A binder for this site on a bacterial CBS domain-containing protein has to satisfy two kinds of chemistry at once. Loops present arginines, aspartates and tyrosines, whose polar groups need new partners if they lose their water, while an adjoining helical stretch mixes small residues with a leucine, a glutamate and a glutamine. All structures and binding outcomes described here are computational predictions, not measurements.

The target sequence is: MKIREIMTRDVQTVRPDDSIRRAAQLMDQLNVGILPVCEGRDLVGVVTDRDITVRAISAGKLPDRCKVAEVMTANPRYCYEDDPVGSVTELMAGQQIRRVPVVDRNDRLTGIVSLGDLATEAKNDRAVQGALERISSPSQPDRS

The starting design, a minibinder of 78 residues, is: SNFKALGLDYIEAKERIKEYLESQGIDVEDLAIQLSEPIEGKPGWREVEVAVRVNGKWRIYRVIFKNKEVIEYKNLSQ

The two are predicted to dock like this:
């Protein structure tokens, strides 16, 4: 099974020259803590709510003037739409991340894959289920 | 993209990684590139993280490209 079969294709992004205020507004609207950063369709980074808090707010930068490029992670982890699901499950478990940008062979953003997308497939795949349990339970998870 | 600065496309990069790891005795069943970063102070070098399927299981490896050639690996899953 390949990532393109389970990924979300409608991906909201920000540009490197957008303000961190705009990035924060979009995070709030979408109820997410991470956004892909793109020039057109080219994936150039990711920005998180932690990046904004730690790299801009703590430094006294104004939300309307500080740009996403100043706080973003320029070399994000990603996957390719042709990648097997198992490789991305291992990426999420190993890096303790819950959302991964998906690119085509030209490194252009084509989607995003989430822990929820993988959890839906886990009903039918024991290897995926095992990897998801490592992500979901760093402590004992007897409360569901 | 992350490999075009080296003169490689994504497929060529995967082939170079597979060939190198097999030359080191690793039976590569499949692989997926997940990170590519330039190395500070070393033009033409990149650090790449790759998921490699070995004996039915996915393992995370780090490989180093020097220009078009893989010159080093480490199994990060251990």

In the starting model, the binder's first strand runs along target residues N75 to Y78, its second strand reaches target R77, and its third covers the beginning of the helical stretch. Its N-terminus and second helix meet the target loops around Y80, R105 and D107. Each variant is made from, and compared with, the best design so far, called the parent sequence. Swaps always refer to the binder.

E49W, in the second strand, is predicted to bind far worse. The glutamate forms a salt bridge with target R77, whereas the tryptophan variant cannot be placed reliably on the target. Losing the charge pair is a likely cause, although the bulk of the indole may also matter.

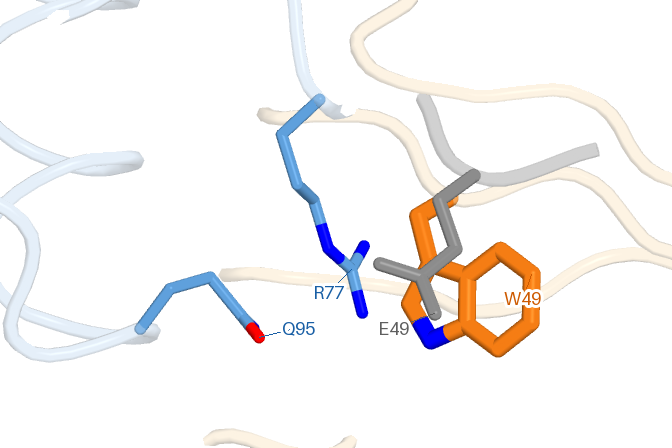
E49W is shown with target R77 and Q95, with the old side chain in gray, the new one in orange and target residues in blue. Only one of the repeated predictions is pictured each time, with dashes for its possible hydrogen bonds; a bond that most other predictions lack is treated as absent in the text.

Q34L, in the first strand, also ranks far worse. Q34 pairs its backbone with that of target Y78, hydrogen-bonds to the backbone of target S87 and rests against target L91. Leucine gives no dependable binding geometry, perhaps because it offers hydrophobic contact but no side-chain hydrogen bond.

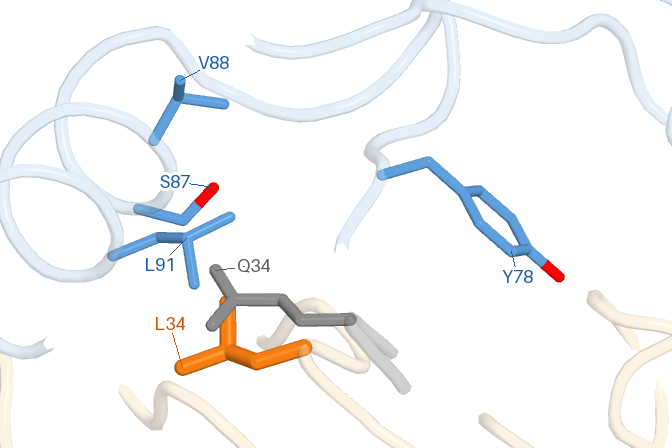
Q34L is shown with target Y78, S87, V88 and L91.

With Q34R, predicted affinity is lower. The arginine loses both hydrogen bonds and only grazes target S87, E90 and L91. Binder D9 and Y10 gain interactions with target R105, but L35 and E49 let go of target R77, and E37 leaves target N75. The longer side chain appears to shift the binder across the site.

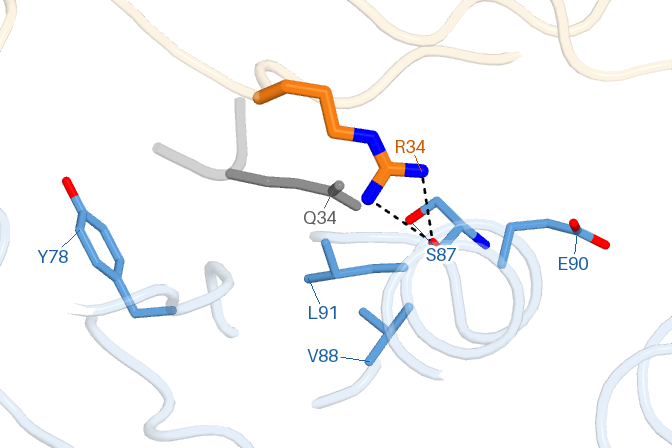
Q34R is shown with target Y78, S87, E90 and L91.

S1P+Q34L is predicted to be harmful. Proline removes the hydroxyl of a terminal serine that hydrogen-bonds to target D107, and leucine again removes the amide at position 34. The penalty is smaller than for Q34L alone, but without a trustworthy model of the complex the difference is unexplained.

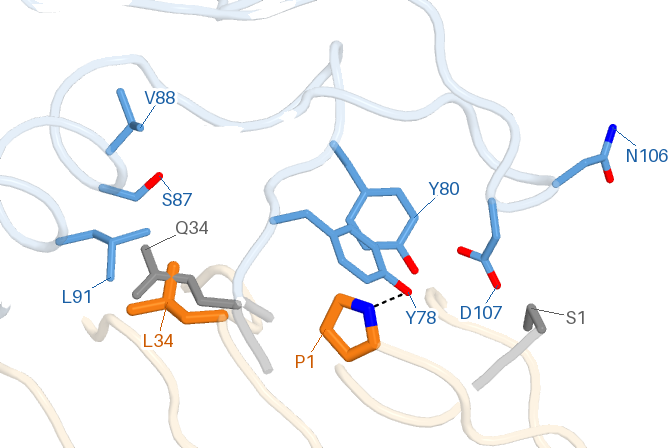
S1P+Q34L is shown with target Y78, Y80, S87, L91, N106 and D107.

I60Q, in the third strand, ranks better and enters the parent sequence. Isoleucine only brushes target E90, and glutamine lies just as lightly against target E90, L91 and Q95. An amide may suit this largely polar edge better than a hydrocarbon, though no firm new contact accounts for the gain.

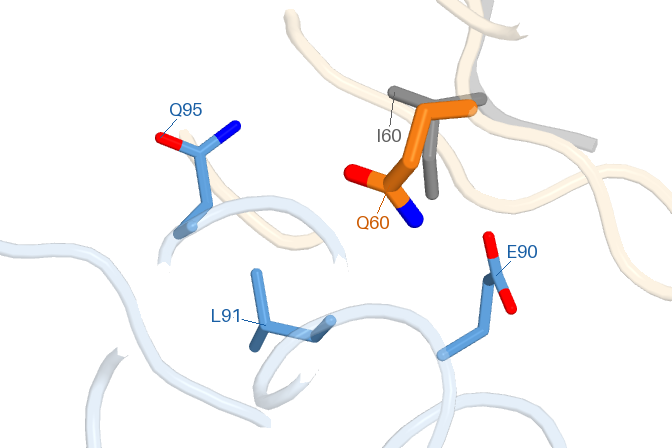
I60Q is shown with target E90, L91 and Q95.

W58F, on the same strand, is predicted to be harmless, ranking about level with the parent sequence, and is not kept. Phenylalanine covers the same target residues as tryptophan: P84, G86, S87 and E90. A single ring seems sufficient for this patch, where small residues allow a flat side chain to approach closely.

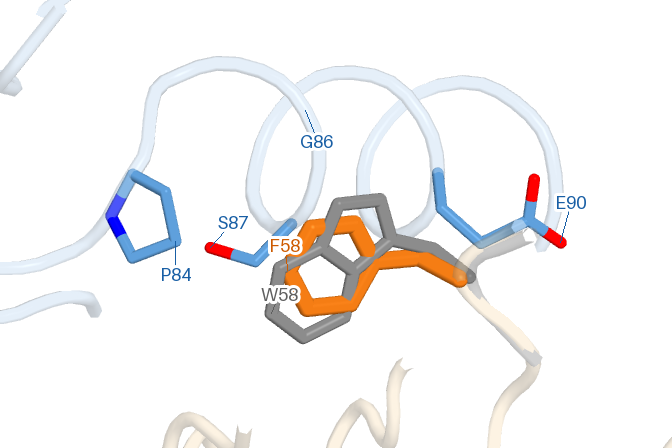
W58F is shown with target P84, G86, S87 and E90.

For E37R, in the first strand, the predicted effect is positive, and the swap is carried forward alongside I60Q. Both side chains lie against target N75, so that contact does not explain the result. Reversing the charge may alter longer-range electrostatics or interactions within the binder.

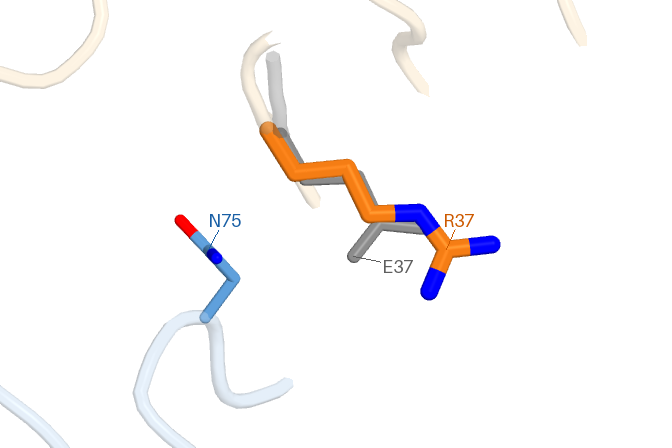
E37R is shown with target N75.

E49M+Q60L is predicted to bind much worse. In the current parent sequence, E49 pairs with target R77, and Q60 now hydrogen-bonds to target Q95. Neither hydrophobic replacement can make such a bond, and no reliable complex emerges. The cost cannot be divided between the two swaps.

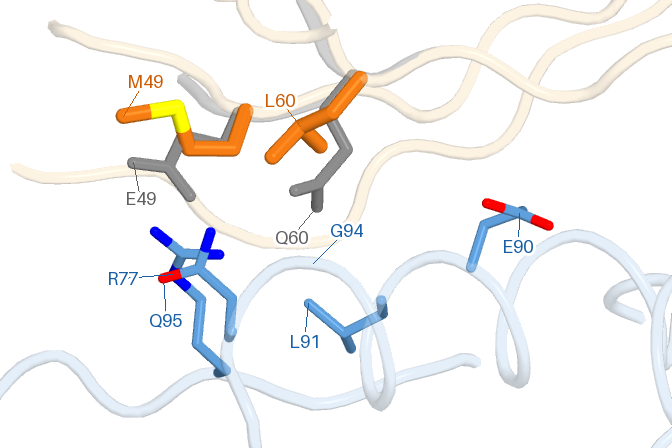
E49M+Q60L is shown with target R77, E90, L91 and Q95.

Q34T ranks worse. Threonine preserves the backbone pairing with target Y78 and the contact with target L91, but loses the hydrogen bond to target S87, presumably because it is too short. New interactions elsewhere, including a salt bridge from binder K14 to target D83, do not make up the difference.

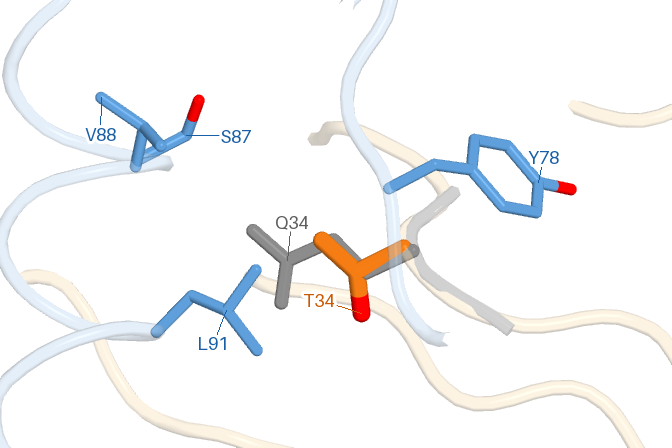
Q34T is shown with target Y78, S87, V88 and L91.

Y10F+E49L lowers predicted affinity. In the second helix, F10 still sits against target Y80 and R105 but lacks the hydroxyl that bonded to target D83, and binder A32 also loses touch with that aspartate. L49 leans on target Q95 in place of the salt bridge to target R77. Either lost polar interaction could contribute.

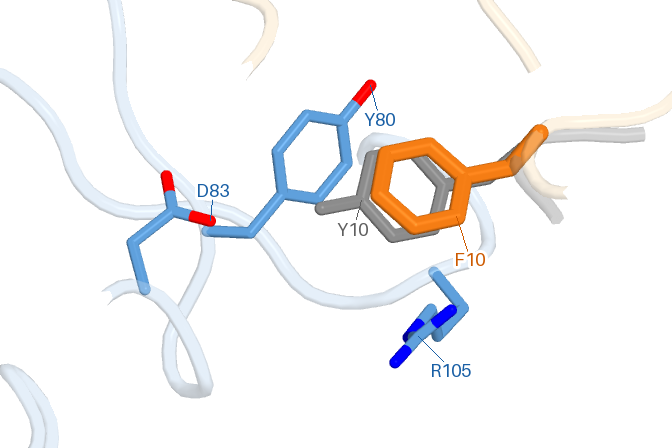
Y10F is shown with target Y80, D83 and R105.

The predicted effect of W58K is strongly negative. The ring lying across target P84, G86, S87 and E90 is gone, and the binder has no well-defined placement. Lysine could in principle pair with target E90, but a flexible, charged chain is probably a poor substitute for the flat face that tryptophan and phenylalanine share.

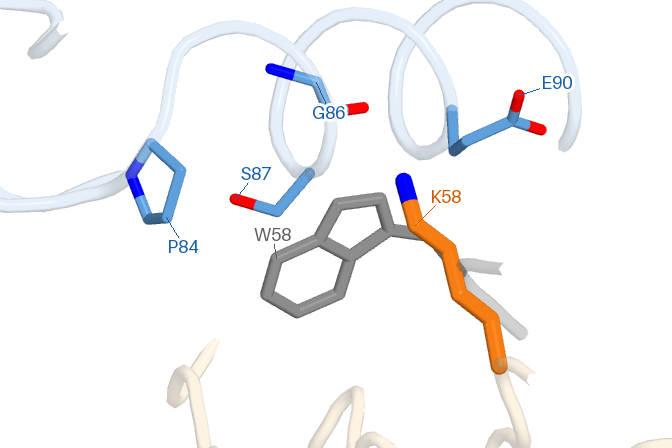
W58K is shown with target P84, G86, S87 and E90.

I11E, in the second helix, leaves predicted binding essentially unchanged and is not adopted. Packing against target R105 becomes a salt bridge with it, while binder Y10 and A32 lose contacts with target D83 and binder N2 fits less closely against target D107. Gains and losses may cancel, especially as a charge pair must repay the cost of shedding water.

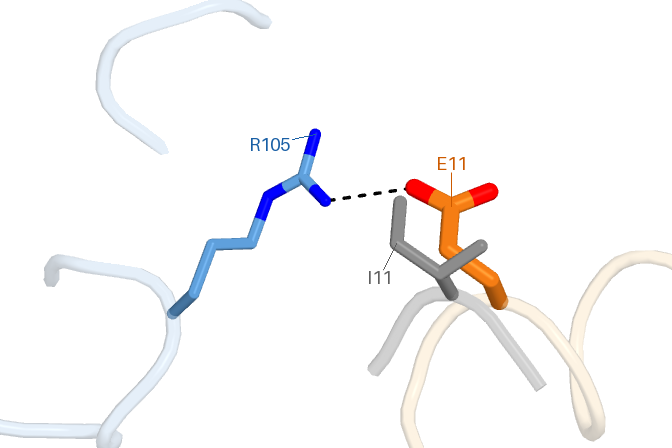
I11E is shown with target R105.

S36F+W58F is predicted to bind better, and both swaps join the parent sequence. Position 36, in the first strand, only skims target N75 and Y78 with either residue, and F58 keeps the tryptophan's contacts. Nearby, binder I33 settles against target Y80, while a few contacts disappear, including the hydrogen bond from binder Y10 to target D83. The neutral result for W58F in an earlier parent sequence hints at a role for S36F, but that swap is not tested alone, and the contacts offer no clear explanation.

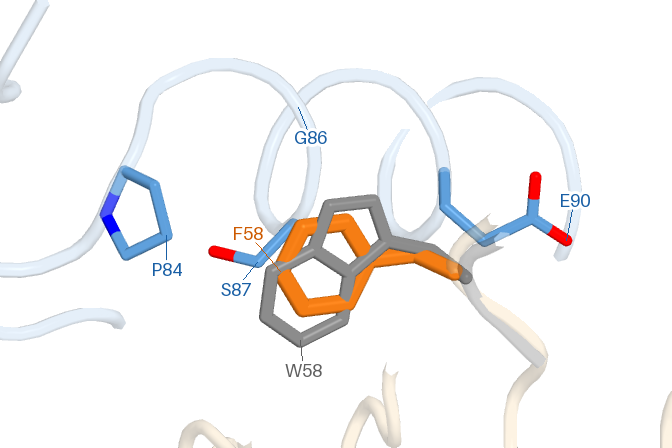
W58F is shown with target P84, G86, S87 and E90.

Q60E ranks worse than this new parent sequence. Glutamate gives up the hydrogen bond to target Q95 and lies against target E90 instead. The swap changes shape very little, so the likely causes are the loss of the amide donor and the meeting of two negative charges.

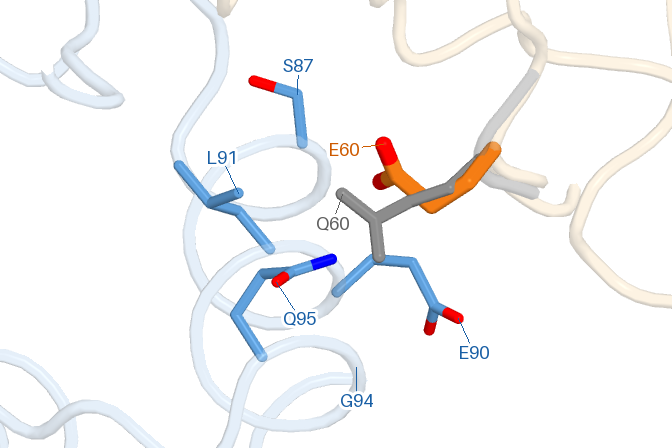
Q60E is shown with target E90, L91, G94 and Q95.

Predicted affinity is far lower with E49L alone. Leucine cannot form the salt bridge to target R77, and the variant finds no convincing docked position. Since every variant that replaces E49 fares worse, whether the newcomer is aromatic or aliphatic, the carboxylate is probably what matters.

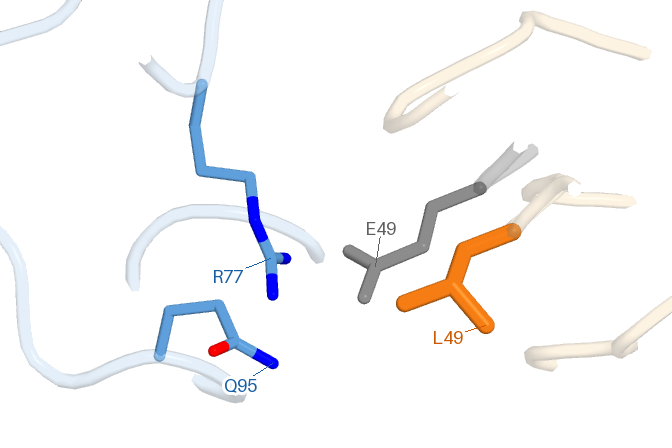
E49L is shown with target R77 and Q95.

F36R is predicted to be harmful. Where phenylalanine makes only glancing contact, arginine lies against target Y78, hydrogen-bonds to it and forms a salt bridge with target D107. However, binder N2 loses its hydrogen bonds to those same residues, and binder I33 leaves target Y80. The arginine seems to compete for partners that the binder already engages.

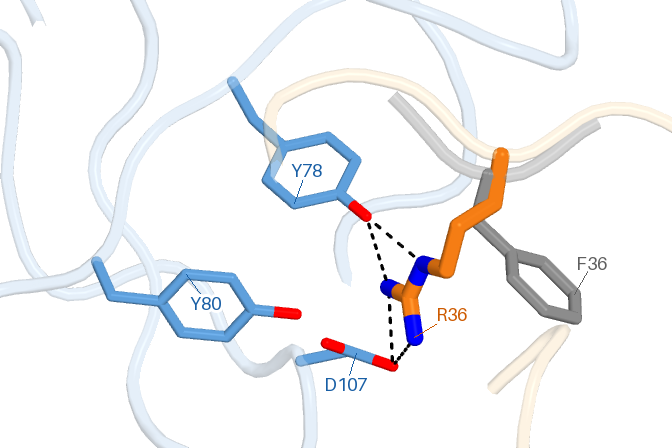
F36R is shown with target Y78, Y80 and D107.

The best design overall carries S36F+E37R+W58F+I60Q. It is predicted to bind far better than the starting design, and its interface is modelled with confidence. Its sequence is: SNFKALGLDYIEAKERIKEYLESQGIDVEDLAIQLFRPIEGKPGWREVEVAVRVNGKFRQYRVIFKNKEVIEYKNLSQ

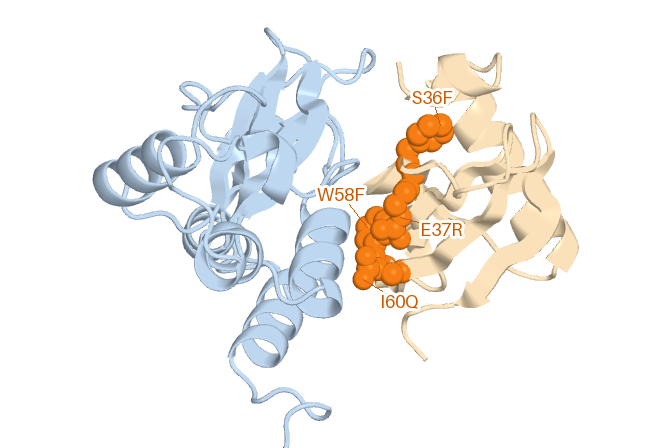
The whole final complex is shown with the target in pale blue, the binder in pale orange and the side chains that differ from the start as orange spheres.

The predictions favor a binder anchored by one residue on each of three strands. Glutamine at position 34 pairs with target Y78 through its backbone while reaching target S87, glutamate at 49 meets the charge of target R77, and an aromatic ring at 58 covers target P84, G86, S87 and E90. Binder N2 and Y10 extend the modelled interface across the target loops. At the margins, the predictions prefer a neutral amide at 60 near target Q95, arginine over glutamate at 37, and phenylalanine at 36 in combination with F58, although the last two preferences lack a clear structural cause.

They disfavor hydrophobic replacements at 34 and 49, a shorter or positively charged side chain at 34, lysine in place of the ring at 58, and an acid at 60 beside target E90. They also give no reward to the added salt bridges that come at the expense of existing contacts, so a new interaction at this site is best judged together with what it displaces.